The target was a stress-response A/B barrel domain-containing protein from Gammaproteobacteria.

Target sequence: MFKRIVLLKSPDAAAVSTLLQELHAFPGQVPGLVAVEVIADSGERSLGFDQGFILTFTDESVLPGWREHPLHAGFRPRLRALCQMLIFDYPHPAPAHQKEDHYAYV

Starting nanobody (both chains numbered sequentially, without an antibody numbering scheme): QVQLVESGGGLVQSGDSLRLSCTASGRVSSVALYGWYRQAPGKRRELVADINKFGFIDYADSVKGRFTISRDNTKDTVYLQMNSLKPEDTAVYYCNAFVGDGWTKYWGKGTQVTVSS

Computed backbone of the complex, before any changes:
Amino acid sequence: MFKRIVLLKSPDAAAVSTLLQELHAFPGQVPGLVAVEVIADSGERSLGFDQGFILTFTDESVLPGWREHPLHAGFRPRLRALCQMLIFDYPHPAPAHQKEDHYAYV
Amino acid sequence: QVQLVESGGGLVQSGDSLRLSCTASGRVSSVALYGWYRQAPGKRRELVADINKFGFIDYADSVKGRFTISRDNTKDTVYLQMNSLKPEDTAVYYCNAFVGDGWTKYWGKGTQVTVSS
Repeated sequence: MFKRIVLLKSPDAAAVSTLLQELHAFPGQVPGLVAVEVIADSGERSLGFDQGFILTFTDESVLPGWREHPLHAGFRPRLRALCQMLIFDYPHPAPAHQKEDHYAYV
Repeated sequence: QVQLVESGGGLVQSGDSLRLSCTASGRVSSVALYGWYRQAPGKRRELVADINKFGFIDYADSVKGRFTISRDNTKDTVYLQMNSLKPEDTAVYYCNAFVGDGWTKYWGKGTQVTVSS
């Protein structure tokens, strides 16, 4: 798995919230995009990054296809028009190896 | 309507710098996002950098640290400072504007940048 966290700062929180709802339709249409999670901060420590989303991909090799996908091409400019973005990408290991190896070597 | 006119392209050597300019005219107050895109022969058009009306900037990974986008709102002009140019930066560079009322796109005609080794 490969995950992308996008945190968003905007003067127009309502417009961002409306736009983020479009993401829920993407996993059925974007090859290798497994899940979308729309998130909102409930605290006071986000430095104004109060909304965001998490994308889960099958693996990092999906990213070029996502970048070129028509849904991304239509969505990204509208998001960029509204927001400052922080993007955090990380590989998420397959669940089958994760817990056994680490605890065995502590 | 928004019209975009690019300038500043040319032929340069690897390691050189160029500054591209894009002057917007028409209903420029409605522009929500300015962008620079590029297209090399046989390649898809790709985003290089964009800047929104709040001054928030994004760059393609391939140009970070080398290219700088900026804008002068008093002249309705967007700039792309391109430093440490490489042969792989060779492309037609297009200015783009997104207008917020329905996300209408406007494109310039492009300016050629050629970087020889």

All structures and binding effects described here were predicted computationally, and none was measured.

## Design 1: L33G/D50G/N52L/F98L

In the starting binder, Leu33 packed against target Pro77 and Arg80, and Asp50 formed salt bridges with target Arg76 and Arg80. Binder Asn52 hydrogen-bonded to the backbone of target Arg80 and Cys83, and binder Phe98 rested on target Pro77. With L33G/D50G/N52L/F98L, the predicted complex seemed far more loosely bound. No reliable binding mode emerged. Removing packing, charge pairing and hydrogen bonds together probably left too little to anchor the binder, so the starting design remained the current lead.

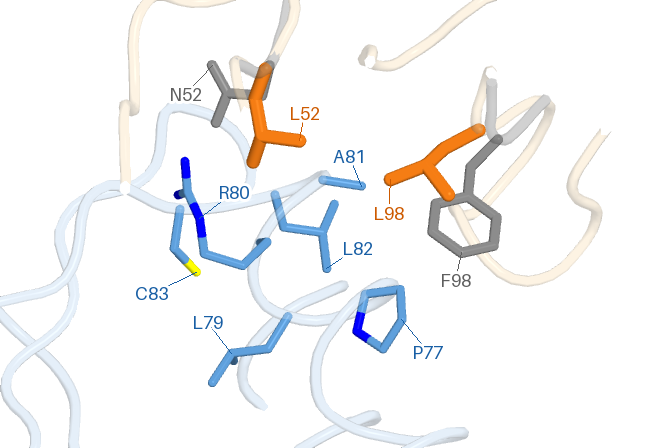
N52L/F98L, overlaid on the earlier pose near target Pro77, Arg80, Ala81 and Cys83, with old side chains gray, new ones orange and target residues blue. Dashes in these pictures mark polar contacts in a single prediction; the text counts only contacts that most of the models share.

## Design 2: D50N/F54Y

Binder Asp50 paired with the two target arginines, while binder Phe54 lay against target Pro11 and Leu82. With D50N/F54Y present, the binder's predicted hold was about unchanged. Tyr54 kept both contacts, but Asn50 only grazed target Arg80. Binder Asp58 switched its salt bridge from target Arg76 to Arg80, and binder Asn52 gained a hydrogen bond to the target Ala81 backbone. These adjustments may have offset the lost charge. Neither mutation was kept.

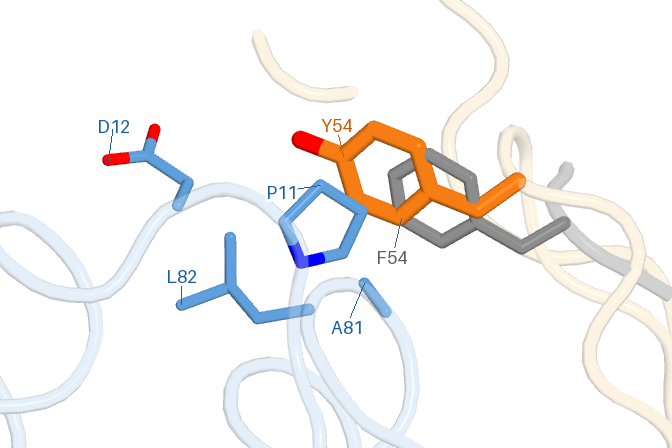
F54Y beside target Pro11, Asp12, Ala81 and Leu82.

## Design 3: A32R/L33P/F54Y/D58G

Binder Ala32 just reached target Ala81, Leu33 covered target Pro77 and Arg80, and Phe54 met target Pro11 and Leu82. Binder Asp58 paired with target Arg76 and leaned on Arg80. Following A32R/L33P/F54Y/D58G, predicted binding was weaker than for the current lead. The pose shifted, and although Tyr54 kept its partners, Arg32, Pro33 and Gly58 made little or no contact. Target Arg76 lost both of its salt bridges. This, with the missing leucine packing, plausibly explained the decline, and the set was discarded.

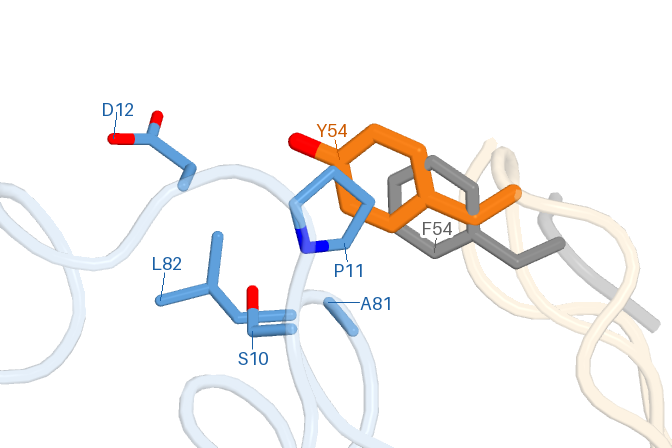
F54Y with target Ser10, Pro11, Asp12 and Leu82.

## Design 4: D50H

Binder Asp50, in CDR2, bridged Arg76 and Arg80 on a target helix. With D50H, the modelled complex seemed more loosely bound. His50 merely brushed target Pro77 and Arg80. Binder Phe56 also lost its backbone hydrogen bond to Arg80, and binder Asp58 its salt bridge to Arg76. Since the smaller asparagine had been tolerated in design 2, the ring's bulk may have mattered alongside the loss of charge. Asp50 was retained.

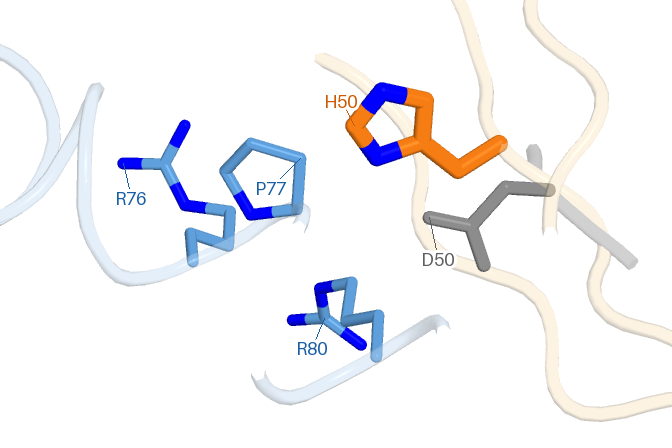
D50H near target Arg76, Pro77 and Arg80.

## Design 5: D58Y

Binder Asp58 formed a salt bridge with target Arg76 and packed against Arg80. With D58Y in place, the binder was predicted to hold on about as firmly. Tyr58 preserved the packing but not the salt bridge. That charge pair therefore appeared dispensable, perhaps because binder Asp50 still engaged both arginines. The current lead was unchanged.

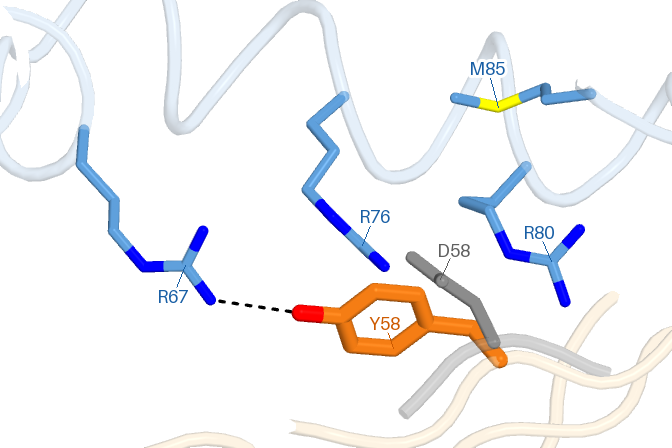
D58Y among target Arg67, Arg76, Arg80 and Met85.

## Design 6: L33G/F54Q

Binder Leu33 and Phe54 supplied nonpolar contacts, the first with target Pro77 and Arg80, the second with target Pro11 and Leu82. Following L33G/F54Q, the target was predicted to be bound much less well than by the current lead. The binder could not be placed with confidence. Glycine has no side chain and glutamine is polar, so two hydrophobic contacts were probably compromised at once. Both mutations were dropped.

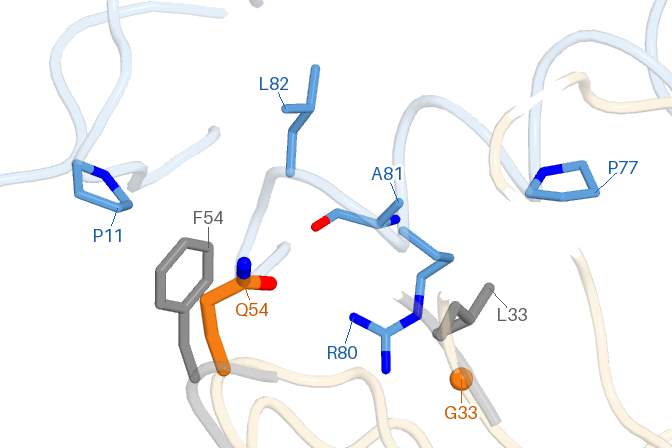
L33G/F54Q near target Pro11, Pro77, Arg80 and Leu82.

## Design 7: L33D/F56S

Binder Leu33 sat on target Pro77 and Arg80. Binder Phe56 lay against target Cys83 and Gln84 and made a backbone hydrogen bond with Arg80. With L33D/F56S, the computed complex seemed less tightly bound. Asp33 scarcely reached target Arg80 and Ala81, forming no salt bridge. Ser56 kept the backbone bond and added a hydrogen bond to the target Met85 backbone. New polar contacts apparently did not repay the lost packing, and the pair was not adopted.

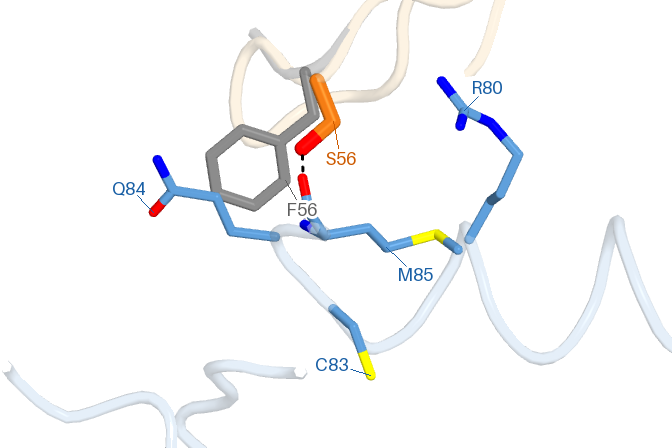
F56S beside target Arg80, Cys83, Gln84 and Met85, with the old binder overlaid on the new pose.

## Design 8: N52R

Binder Asn52 hydrogen-bonded to the backbone of target Arg80 and Cys83 and packed against Ala81, where the helix ends. With N52R present, the predicted hold loosened sharply. No dependable pose was found. A short amide suits the exposed backbone at a helix end, whereas arginine was probably too long and brought positive charge close to target Arg80. Asn52 stayed.

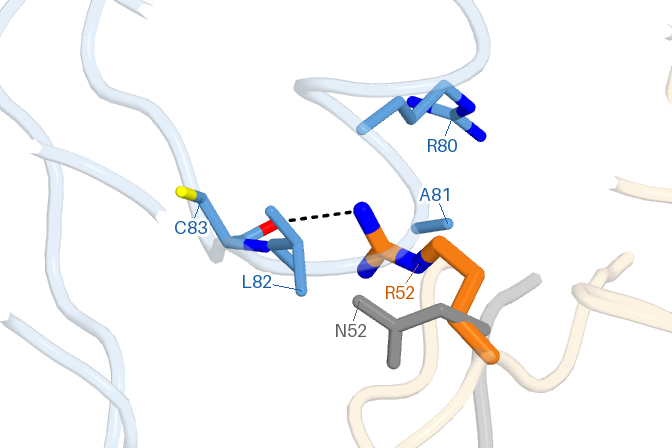
N52R near target Arg80, Ala81, Leu82 and Cys83.

## Design 9: G100R

Binder Gly100, in CDR3, had no persistent contact with the target. Following G100R, predicted binding was stronger than for the current lead. Arg100 formed a salt bridge with target Asp12 and packed against target Leu82. Its length likely let it reach an unused loop charge while laying its aliphatic portion on a nonpolar surface. This design became the current lead.

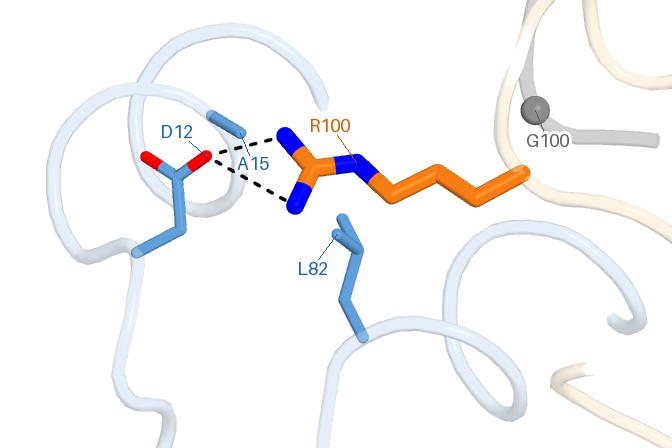
G100R with target Asp12, Ala15 and Leu82.

## Design 10: F54M/F98L

In the current lead, binder Phe54 touched target Pro11, Leu82, Cys83 and Gln84, while binder Phe98 touched target Pro77, Arg78 and Ala81. With F54M/F98L, the modelled complex seemed more tightly bound. Met54 settled against target Pro11 and Cys83, Leu98 rested on Pro77, and binder Leu33 gained contact with target Ala81. Smaller, flexible hydrophobic side chains may have fitted more comfortably than rings, although this design did not separate their contributions. Both were carried forward.

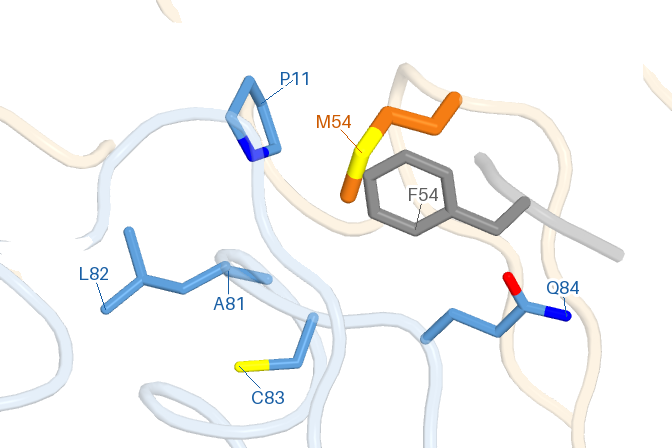
F54M beside target Pro11, Leu82, Cys83 and Gln84.

## Design 11: F56E/W103Q

Binder Phe56 made its backbone hydrogen bond with target Arg80 and packed against Gln84. Binder Trp103 covered target Arg78, Ala81 and Leu82. With F56E/W103Q in place, the binder's predicted hold weakened greatly. Glu56 kept the earlier contacts, adding a salt bridge to target Arg80 and a hydrogen bond to the Met85 backbone. However, Gln103 made no lasting contact, and binder Arg100 lost target Asp12. Losing the broad indole surface was the likelier cause, though it was not isolated. Neither mutation was kept.

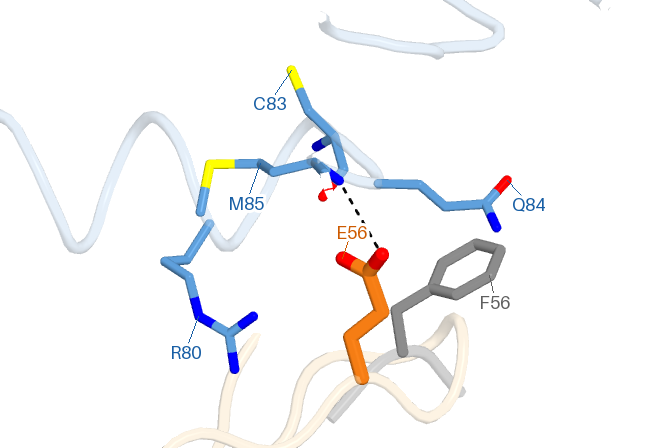
F56E with target Arg80, Cys83, Gln84 and Met85.

## Design 12: D50S/N52S

Binder Asp50 paired with target Arg76 and Arg80, and binder Asn52 bonded to the backbone of target Arg80 and Cys83. Following D50S/N52S, the target was predicted to be bound far less well than by the current lead. Ser50 only grazed Arg80, and Ser52 simply packed against target Ala81. Binder Phe56 and Asp58 also lost their bonds to the arginines. The serines were probably too short to sustain this polar network, and both were rejected.

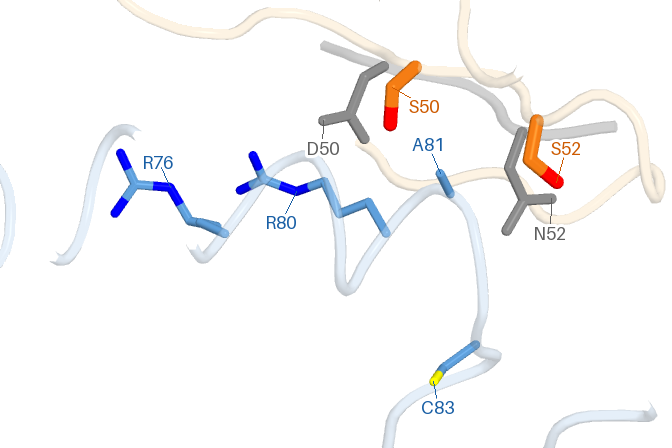
D50S/N52S near target Arg76, Arg80, Ala81 and Cys83.

## Design 13: S29P/K53S/I57T/K105E

Binder Ser29 and Lys53 had no stable target contacts, Ile57 lightly touched target Arg80, and Lys105 hydrogen-bonded to the target Ala73 backbone. With S29P/K53S/I57T/K105E, the predicted complex seemed more tightly bound. The contacts did not explain this: Thr57 still only brushed Arg80, and the other new residues made no consistent contact. Reduced positive charge facing an arginine-rich helix, or a stiffer CDR1, might have contributed. All four mutations entered the current lead.

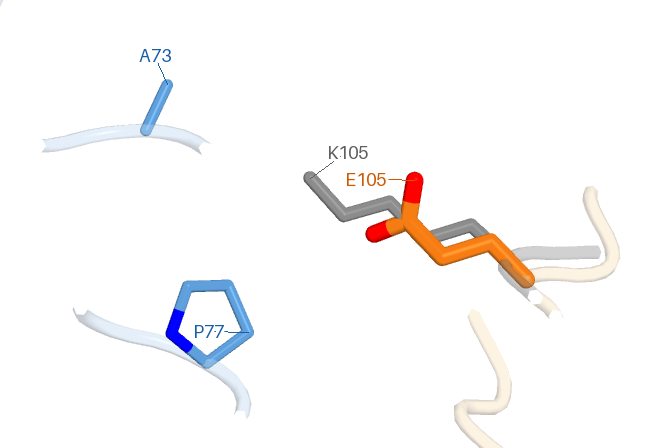
K105E near target Ala73 and Pro77.

## Design 14: A32L/L33Y/M54F/W103Y

Binder Ala32 skimmed target Ala81, and Leu33 packed against target Pro77, Arg80 and Ala81. Binder Met54 met target Pro11 and Cys83, and Trp103 covered target Arg78, Ala81 and Leu82. With A32L/L33Y/M54F/W103Y present, the modelled hold loosened markedly. Leu32 packed against Ala81 and Tyr33 kept the leucine's partners, but Phe54 left Pro11. Tyr103 retained only Leu82 and hydrogen-bonded to target Asp12, which lost its salt bridge with binder Arg100. Crowding and reduced coverage of the helix may both have contributed. The set was discarded.

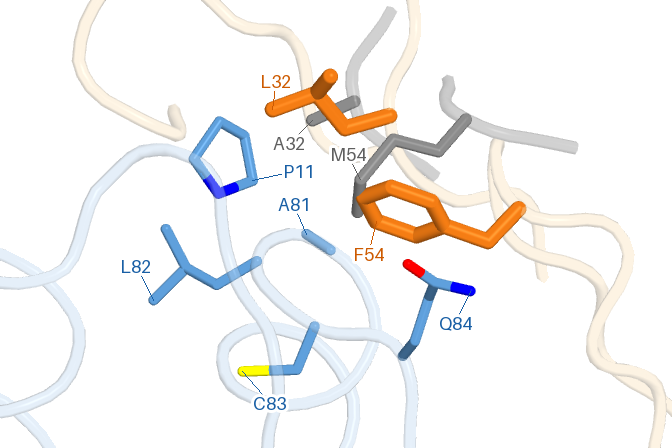
A32L/M54F with target Pro11, Ala81, Cys83 and Gln84.

## Design 15: M54F

Binder Met54 lay against two target loop residues, Pro11 and Cys83. Following M54F, predicted binding was weaker than for the current lead. Phe54 touched Pro11 but not Cys83, suggesting that a flexible chain fitted this site better than a rigid ring. The result also implied that methionine had contributed to the gain in design 10. Met54 was retained.

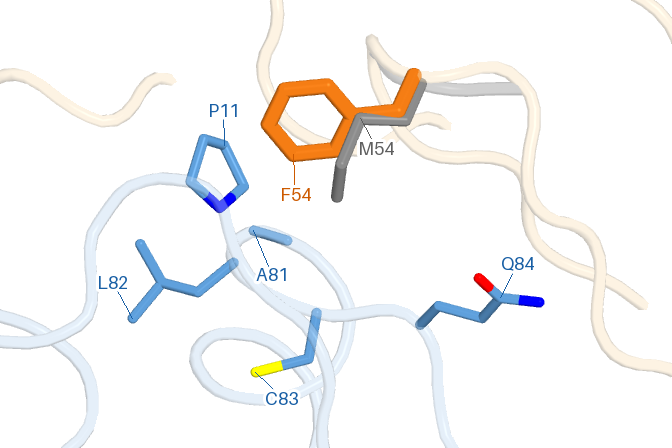
M54F beside target Pro11, Leu82, Cys83 and Gln84.

## Design 16: L33D/D50T/N52S/F56Y

Binder Leu33, Asp50, Asn52 and Phe56 all engaged target Arg80, through packing, a salt bridge and hydrogen bonds. With L33D/D50T/N52S/F56Y, the computed complex seemed much more loosely bound. The binder adopted no credible pose. As in design 1, altering positions 33, 50 and 52 together probably dismantled the center of the interface. The current lead stood.

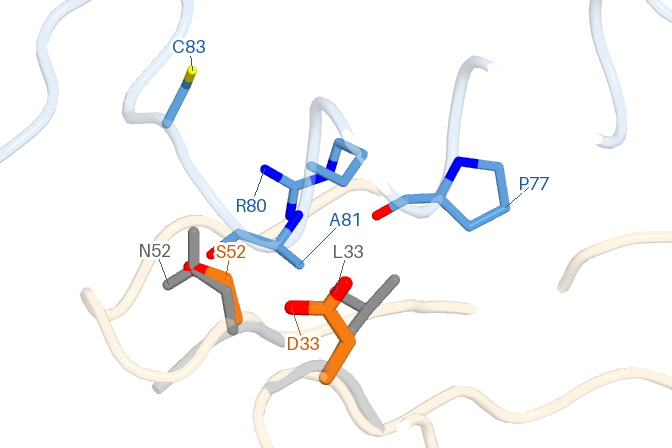
L33D/N52S, overlaid on the earlier pose near target Pro77, Arg80, Ala81 and Cys83.

## Design 17: F56N

Binder Phe56 made a backbone hydrogen bond with target Arg80 and packed against Gln84, on a target strand. With F56N in place, the predicted hold was essentially the same. Asn56 reproduced both contacts, suggesting that the aromatic ring mattered little here. The mutation was not carried forward.

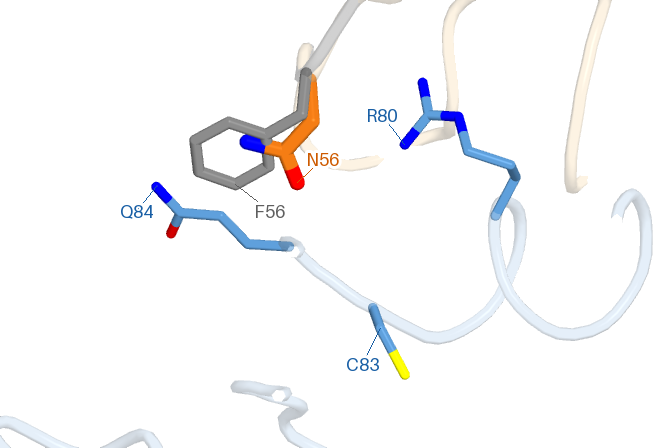
F56N with target Arg80, Cys83 and Gln84.

## Design 18: M54F/F56W

Binder Met54 contacted target Pro11 and Cys83, and binder Phe56 contacted target Arg80 and Gln84. Following M54F/F56W, the target was predicted to be bound less well than by the current lead. Phe54 again touched only Pro11, while Trp56 kept the existing contacts and reached Cys83. The decline resembled that with M54F alone, so the larger ring apparently offered no rescue. Neither mutation was adopted.

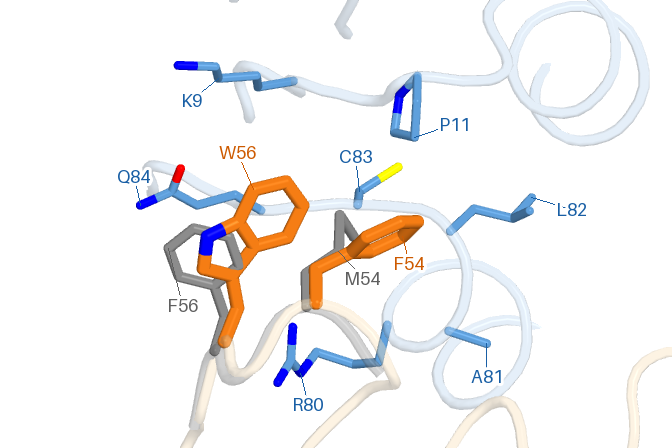
M54F/F56W near target Pro11, Arg80, Cys83 and Gln84.

## Overall result

Design 13 was the best overall, carrying S29P/K53S/F54M/I57T/F98L/G100R/K105E. It had a confidently modelled interface and was predicted to bind far better than the starting nanobody.

Final sequence: QVQLVESGGGLVQSGDSLRLSCTASGRVPSVALYGWYRQAPGKRRELVADINSMGFTDYADSVKGRFTISRDNTKDTVYLQMNSLKPEDTAVYYCNALVRDGWTEYWGKGTQVTVSS

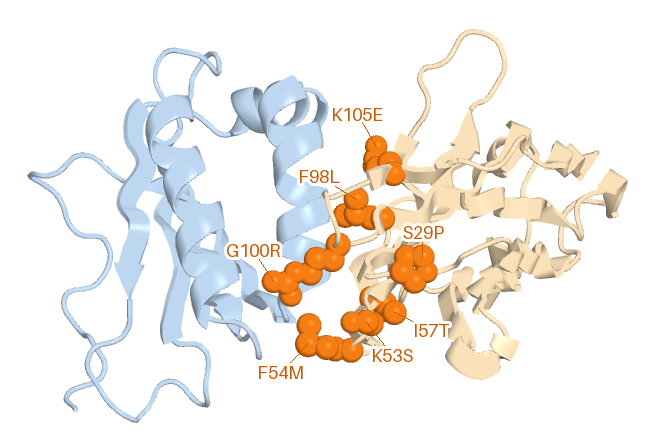
The whole final complex, with the target pale blue, the binder pale orange and side chains that differ from the start as orange spheres.

The predictions favored a binder that gripped the target helix from Arg76 to Leu82 and reached the neighboring loops. Binder Asn52 supplied a compact amide for the backbone of target Arg80 and Cys83, and binder Asp50 paired with target Arg76 and Arg80, although asparagine was tolerated there alongside F54Y. Binder Leu33, Leu98 and Trp103 provided hydrophobic cover for the helix. Every design that replaced Leu33 or Trp103 fared worse, but each carried other mutations too.

At the target loops, the predictions favored flexible methionine over phenylalanine at binder position 54, against Pro11 and Cys83, and arginine at binder position 100, reaching Asp12 and Leu82. Framework Arg44 of the binder also paired with target Glu68 but was never varied. Binder positions 56 and 58 were more permissive, accepting asparagine and tyrosine, respectively.

The predictions argued against histidine at binder position 50, arginine at 52, and shortening both of those side chains together. They also disfavored combinations that gave up nonpolar packing at 33 or 103, even when new polar contacts formed elsewhere.